The target is a phage protein from Lactobacillaceae, possibly a single domain of a larger chain. The site lies mainly on the helix near its N-terminus, the loop that follows, and a helix midway along the sequence. A 91-residue minibinder meets this surface with its first two helices.

Target sequence: MSDDELLLILKTNLGISSTTRDTYLKPLLKSTRDELVNQKGIPVDDVTSEMFLVDLTAFRYRNRGEGVMPRNLAYRLHNLMIHRQGEQSRAASTDGGGD

Starting binder: SDELEVIKATIKAIARFAKKIIKEIKKAKENGEDPDELIDNLENLKRLRNLILDRIKKSPNFSPEDKRELIKEIEEGWAEVFKEEEKELLQ

Backbone model:
């Protein structure tokens, strides 16, 4: 899914039907994606991580970027990170077999 | 109108995302992985579809004829999602 398509889904989640908030929502979605990619090692390239990105961005919008991540989102983040560690381990074994 | 085209694009995006999730649920089941998070995500997309339908029905910005046409288009576009769900996930 493109960020433009994810933005449409995010806005539906938030109950927003206009474009007046797009100048705030687009950067929020992008910064949230960048955090997942650069700080958590989650490339946001599958449906599970894309849906998590949307839900986390919605949470941040509703809570003005503050507050403790809800337990369900923290659980989903933990699972995404575990899944990535498993993929990285398998990929390193396959690609780095000359170790 | 621009609002009409945005709603159409939104429904198409949600439907496309739902189809991708259905494929991943099938794959998770085949791999012995737990599909519950994917199933929850699919149900959330269905809820978003229903929210959009409700907004269309209640909107003062569309004529009754435009509402009927838009709802019909949405239902027709989502018929494939429900058919794929039945085929791949239920039977």
């Amino acid at each position: 899914m493109s960020d433009d398509e994810l933005l449409l889904i995010l806005k539906t989640n938030l109950g927003i039907s206009s474009t007046t908030r797009d100048t705030y929502l687009k950067p929020l979605l992008k910064s949230t994606r960048d955090e997942l990619v650069n700080q958590k090692g989650i490339p946001v390239d599958d449906v599970t991580s894309e849906m998590f990105l949307v839900d986390l961005t919605a949470f941040r919008y509703r809570n003005r970027g503050e507050g403790v991540m809800p337990r369900n989102l923290a659980y989903r983040l933990h699972n995404l990170m575990i899944h990535r560690q498993g993929e990285q381990s398998r990929a390193a074994s396959t690609d780095g077999g000359g170790d | 109108s621009d609002e009409l085209e945005v709603i159409k694009a939104t429904i198409k995006a949600i439907a496309r995302f739902a189809k991708k999730i259905i494929k991943e649920i099938k794959k998770a089941k085949e791999n012995g992985e737990d599909p519950d998070e994917l199933i929850d995500n699919l149900e959330n997309l269905k809820r978003l579809r229903n929210l959009i339908l409700d907004r269309i029905k209640k909107s003062p910005n569309f004529s009754p004829e435009d509402k009927r046409e838009l709802i019909k288009e949405i239902e027709e576009g989502w018929a494939e999602v429900f058919k794929e769900e039945e085929k791949e996930l239920l039977q």

All structures and effects on binding described here are computed, and none is measured. Each mutant changes one binder residue and is compared with the baseline, the best design up to that point.

E37Y replaces a glutamate on the binder's second helix that rests against target T48 and forms a salt bridge with target R76. Should it be adopted, the target is predicted to be held far more weakly. The mutant has no reliable pose, so its contacts are unknown. Losing the charge and adding a bulky ring may both contribute.

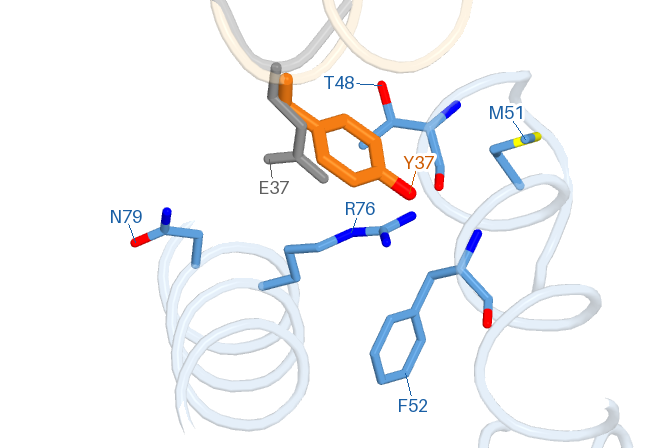
E37Y laid onto the baseline's pose near target T48 and R76, with the old side chain gray, the new one orange and target residues blue. In every panel, a dashed line is a polar contact in that particular model; some don't hold up in repeat predictions, and the text doesn't count them.

F17Y adds a hydroxyl to a first-helix phenylalanine that sits among target M1, I9, V47, E50 and M51. The modelled complex is much looser than with the baseline. No dependable pose emerges, perhaps because this largely nonpolar pocket offers the hydroxyl neither room nor a partner.

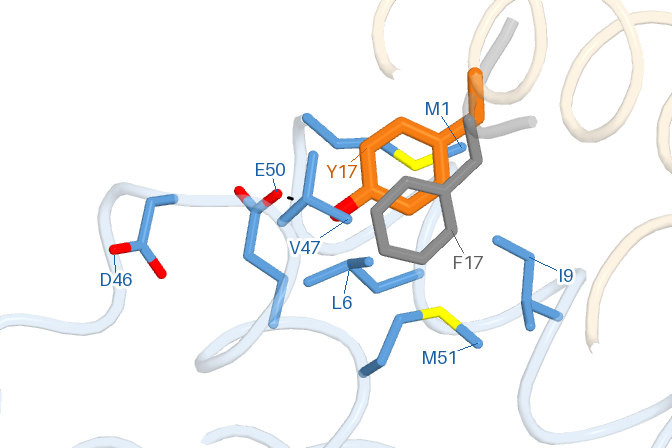
F17Y among target M1, I9, V47, E50 and M51.

F17Q puts a flexible amide in place of that same ring. It shifts predicted binding unfavorably. The binder settles in a different pose, with Q17 against target T12, which suggests that the ring helps fix the original orientation.

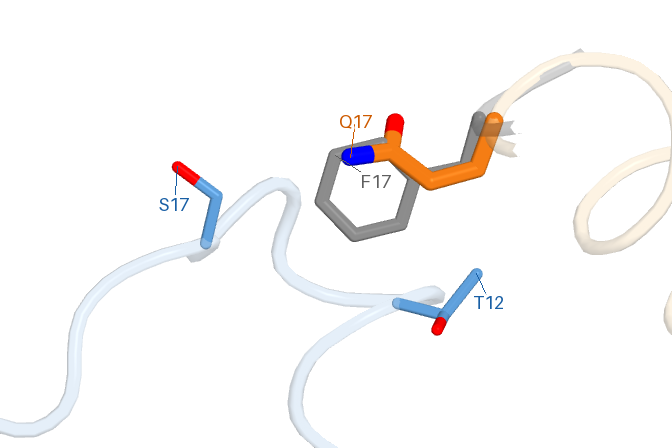
F17Q near target T12 and S17, with the old binder laid onto the new pose.

E37D shortens the binder's acid beside target T48 and R76 by one carbon. The prediction: a worse binder. D37 makes no lasting contact with the target, so the charge probably needs glutamate's reach to be useful.

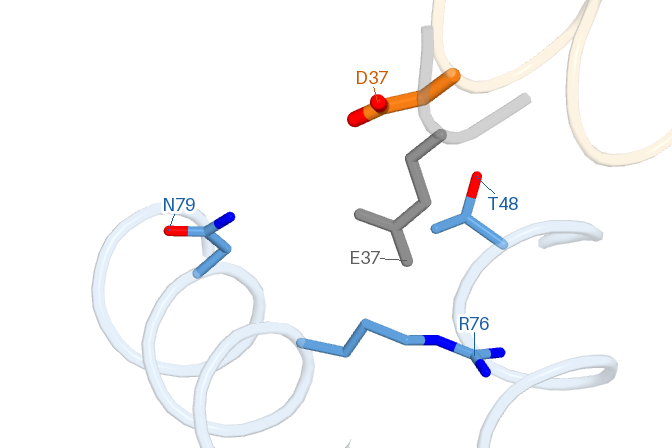
E37D near target T48, R76 and N79.

N41Q lengthens a second-helix amide that lies against target M51. This mutant's affinity is estimated to be lower than the baseline's. Q41 still meets target M51, and the contacts do not explain the loss.

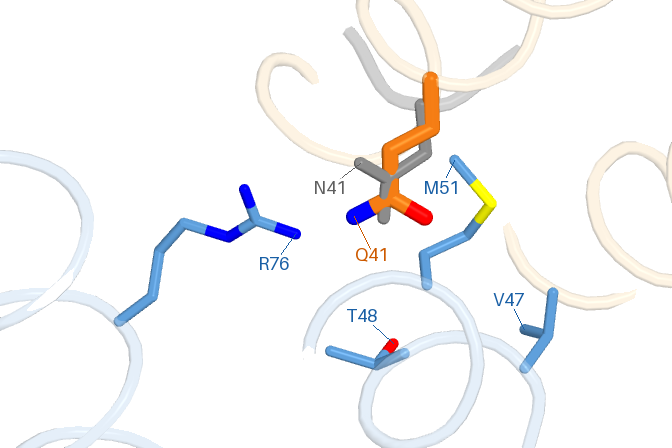
N41Q near target V47, T48, M51 and R76.

F17L puts an aliphatic side chain into the pocket around target I9, V47 and M51. The model says it weakens the interface. L17 keeps the ring's partners except target E50, and binder A13 loses touch with target E5. Hydrophobicity alone seems insufficient, and the broad phenyl ring probably fills the space better.

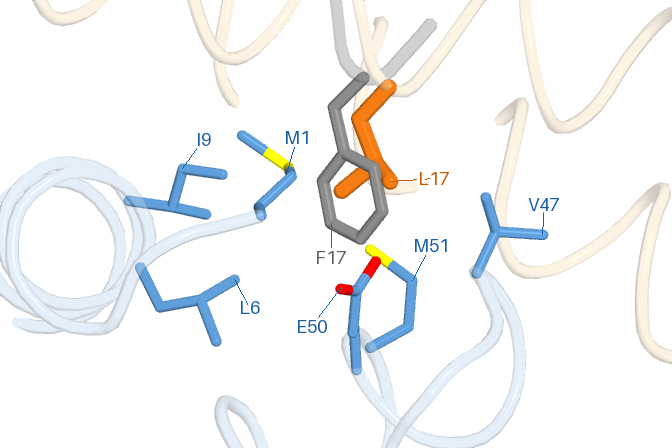
L17 in place of F17, among target M1, I9, V47, E50 and M51.

V6E changes a valine early in the first helix that only grazes target L8. With it, the target is expected to be held more tightly, and this mutant becomes the baseline. E6 lies against target L8 and forms a salt bridge with target K11. The longer side chain likely helps by supplying both a carbon stem for the leucine and a charge for the lysine.

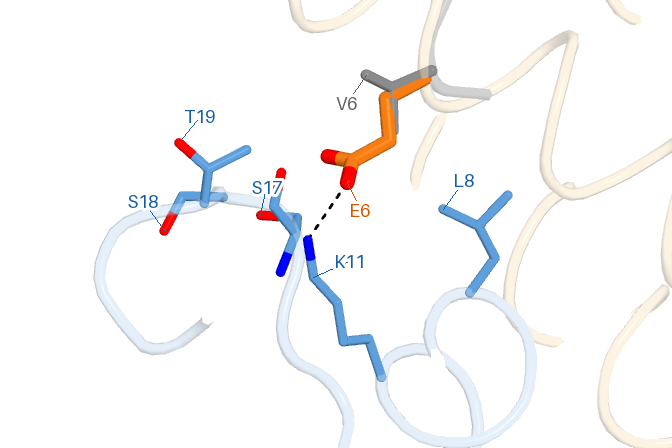
V6E near target L8, K11 and S17.

L38V shrinks a second-helix leucine that just brushes target V47 and T48. The predicted complex is about as tight as the baseline's, and the mutation is not kept. V38 retains only a faint contact with target T48. Binder K20 gains a salt bridge to target E50 while binder E37 loses its own to target R76. These changes may offset each other, or neither may matter much.

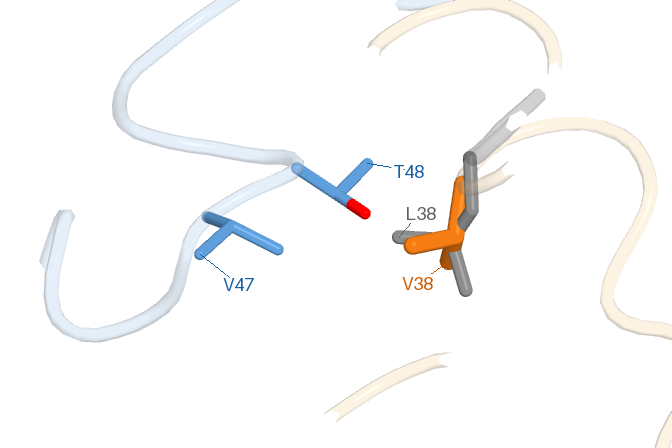
L38V beside target V47 and T48.

E37H puts a mostly neutral ring in place of the acid paired with target R76. Placed in the baseline, it shifts computed binding sharply for the worse. H37 only skims target T48. Both rings tried here cost more than aspartate, suggesting that charge and shape each matter. The salt bridge is unlikely to be the whole explanation, since L38V loses it at no clear cost.

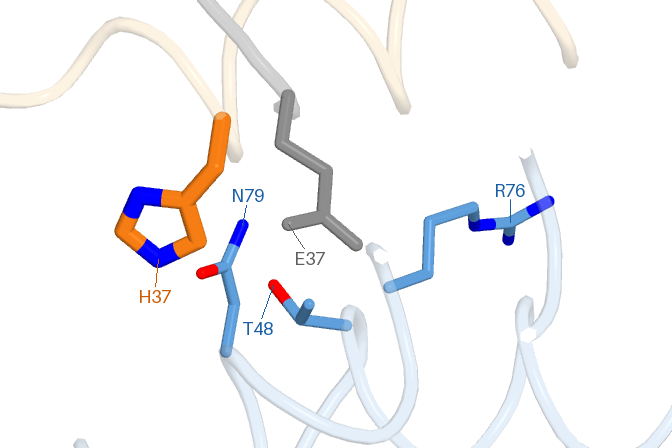
E37H near target T48, R76 and N79.

I52N makes a polar residue of a second-helix isoleucine that leans on target T12. The forecast: weaker binding. N52 scarcely reaches that threonine, and contacts also disappear between binder A13 and target E5 and between binder R55 and target S17. Isoleucine probably gives the threonine's methyl group a nonpolar surface that asparagine cannot.

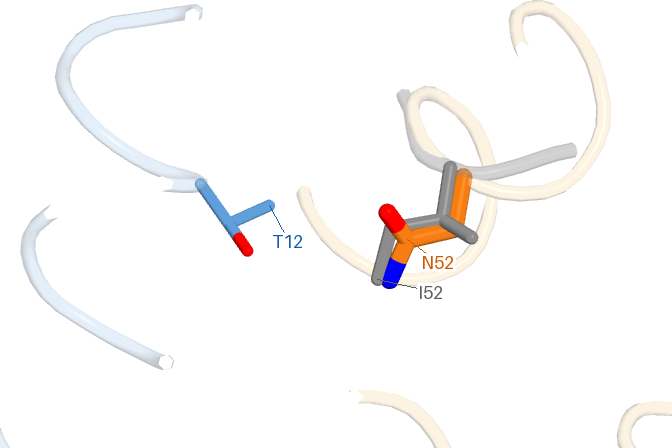
I52N beside target T12.

E6W brings a large aromatic side chain to the position that touches target L8 and pairs with target K11. Its estimated affinity is far below the baseline's. W6 lies against target K11 and S17, without the salt bridge or the leucine contact. The earlier gain here therefore seems to come from glutamate's charge and slender shape more than from added size.

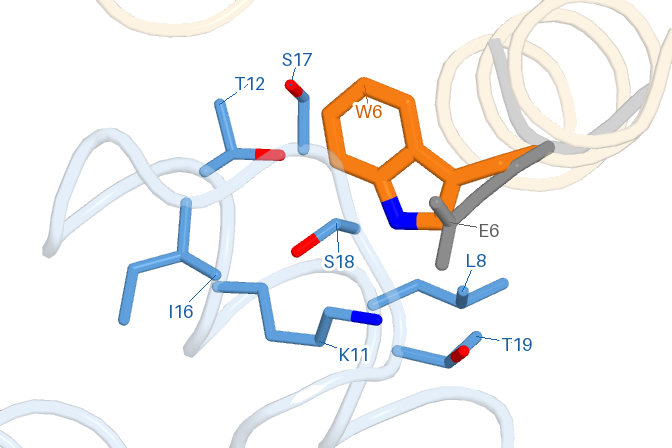
E6W near target L8, K11 and S17.

F17K places a positive charge where the ring meets target M1, I9, V47, E50 and M51. According to the model, it greatly weakens the interface. No trustworthy pose is found. Although target E50 is close, burying a charge among the nonpolar residues is probably too costly.

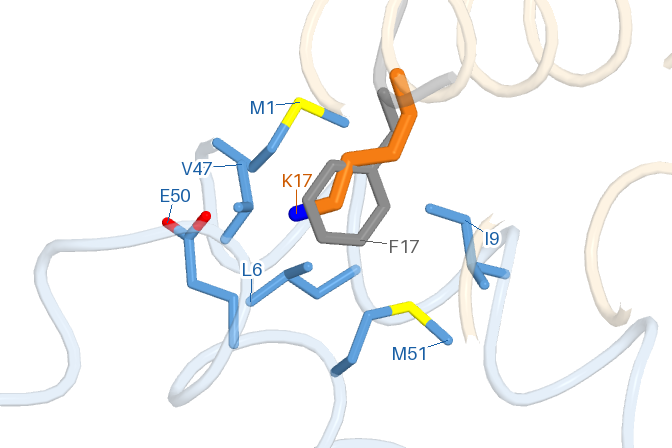
F17K laid onto the baseline's pose, near target I9, V47, E50 and M51.

T10Q lengthens a first-helix residue that rests on target L8. Once it is adopted, the target is predicted to be held more tightly, and it joins V6E in the baseline. Q10 keeps target L8, also lies against target T12, and hydrogen-bonds to that threonine and to the backbone of target I16. The amide likely helps by reaching polar groups too distant for the shorter side chain.

The surroundings adjust as well. Binder E3 and E6 now touch target S17, E3 with a hydrogen bond. Contacts are lost between binder E6 and target L8, binder A13 and target E5, and binder R55 and target S17.

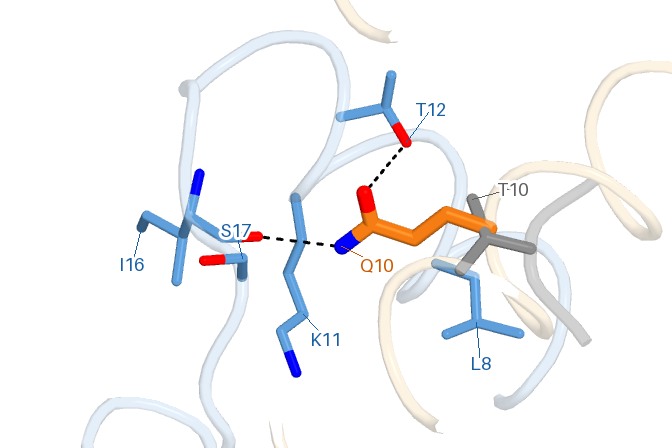
T10Q near target L8, T12, I16 and S17.

I14S puts a small polar residue in place of a first-helix isoleucine that meets target T12. The modelled complex is about as tight as before, and I14 stays. S14 is only marginally in contact with target I9, which binder F17 no longer touches. The contacts do not explain why this packing is dispensable when that of binder I52 appears to matter.

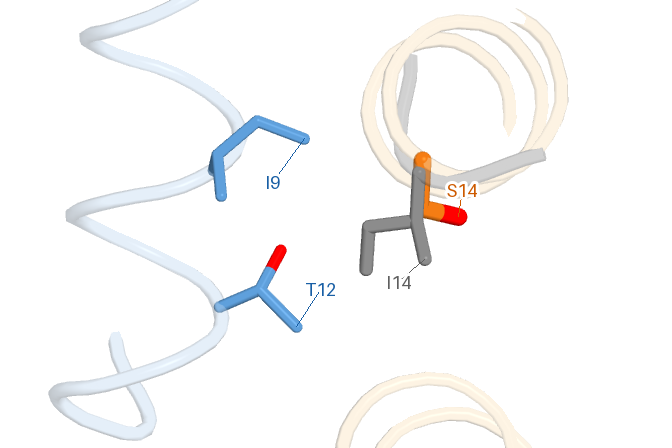
I14S near target I9 and T12.

R16K changes the first-helix residue that forms a salt bridge with target E5. It leaves predicted binding roughly where it is and is not carried forward. K16 keeps that bridge and lies against target M1 and E5, so either positive side chain seems to serve. The bridge from binder E37 to target R76 again drops out without evident cost.

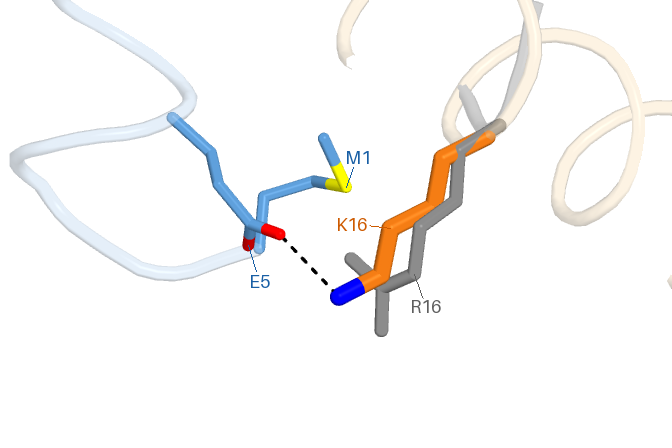
R16K near target M1 and E5.

E3T shortens and neutralizes a residue near the binder's N-terminus that touches and hydrogen-bonds to target S17. The expected result: no real change in binding, so E3 remains. T3 still touches the serine but lacks the hydrogen bond, which may be worth little at an edge probably open to water.

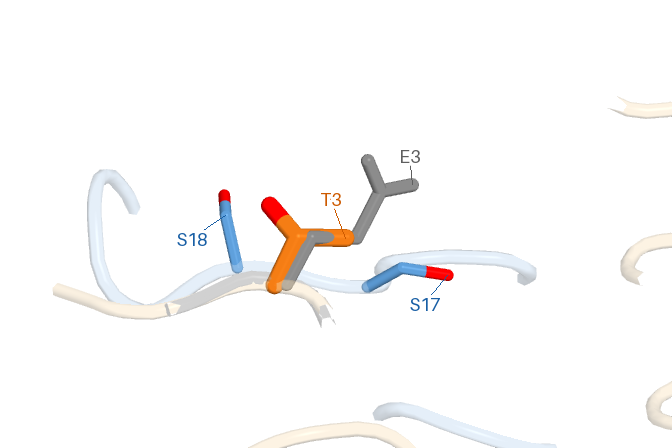
E3T beside target S17 and S18.

The best design overall carries V6E and T10Q. Its interface is modelled with confidence, and it is predicted to bind far better than the starting binder.

Final binder: SDELEEIKAQIKAIARFAKKIIKEIKKAKENGEDPDELIDNLENLKRLRNLILDRIKKSPNFSPEDKRELIKEIEEGWAEVFKEEEKELLQ

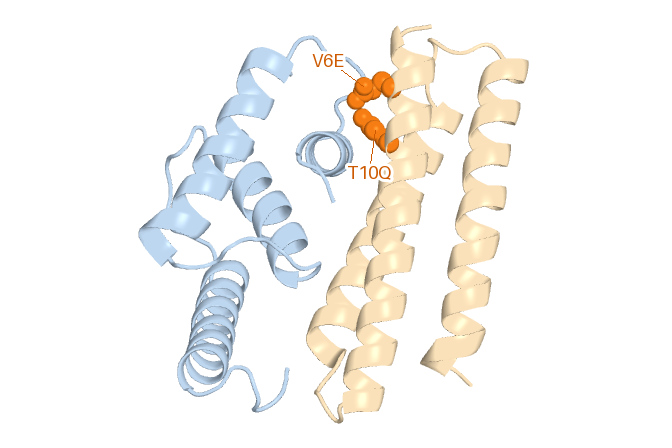
The whole final complex, with the target pale blue, the binder pale orange and the side chains that differ from the start as orange spheres.

The predictions favor a binder anchored by phenylalanine at position 17, in the pocket formed by target M1, I9, V47, E50 and M51. They disfavor a smaller aliphatic group, an amide, an added hydroxyl or a positive charge there. On the same helix they favor glutamate at 6, facing target K11, and glutamine at 10, reaching target T12 and the backbone of target I16. Tryptophan at 6 is best avoided.

On the binder's second helix, the predictions favor glutamate at 37 near target T48 and R76, over a shorter acid or either ring tried. They also prefer asparagine to glutamine at 41, beside target M51, and nonpolar isoleucine to asparagine at 52, against target T12. Binder positions 3, 14, 16 and 38 each tolerate the one replacement tried, though a positive charge facing target E5 is present in both versions of 16. Binder K20, I21 and E24 around target V47, L45 on target M51, and L48 and R55 near target T12 also line the interface, but their preferences remain untested.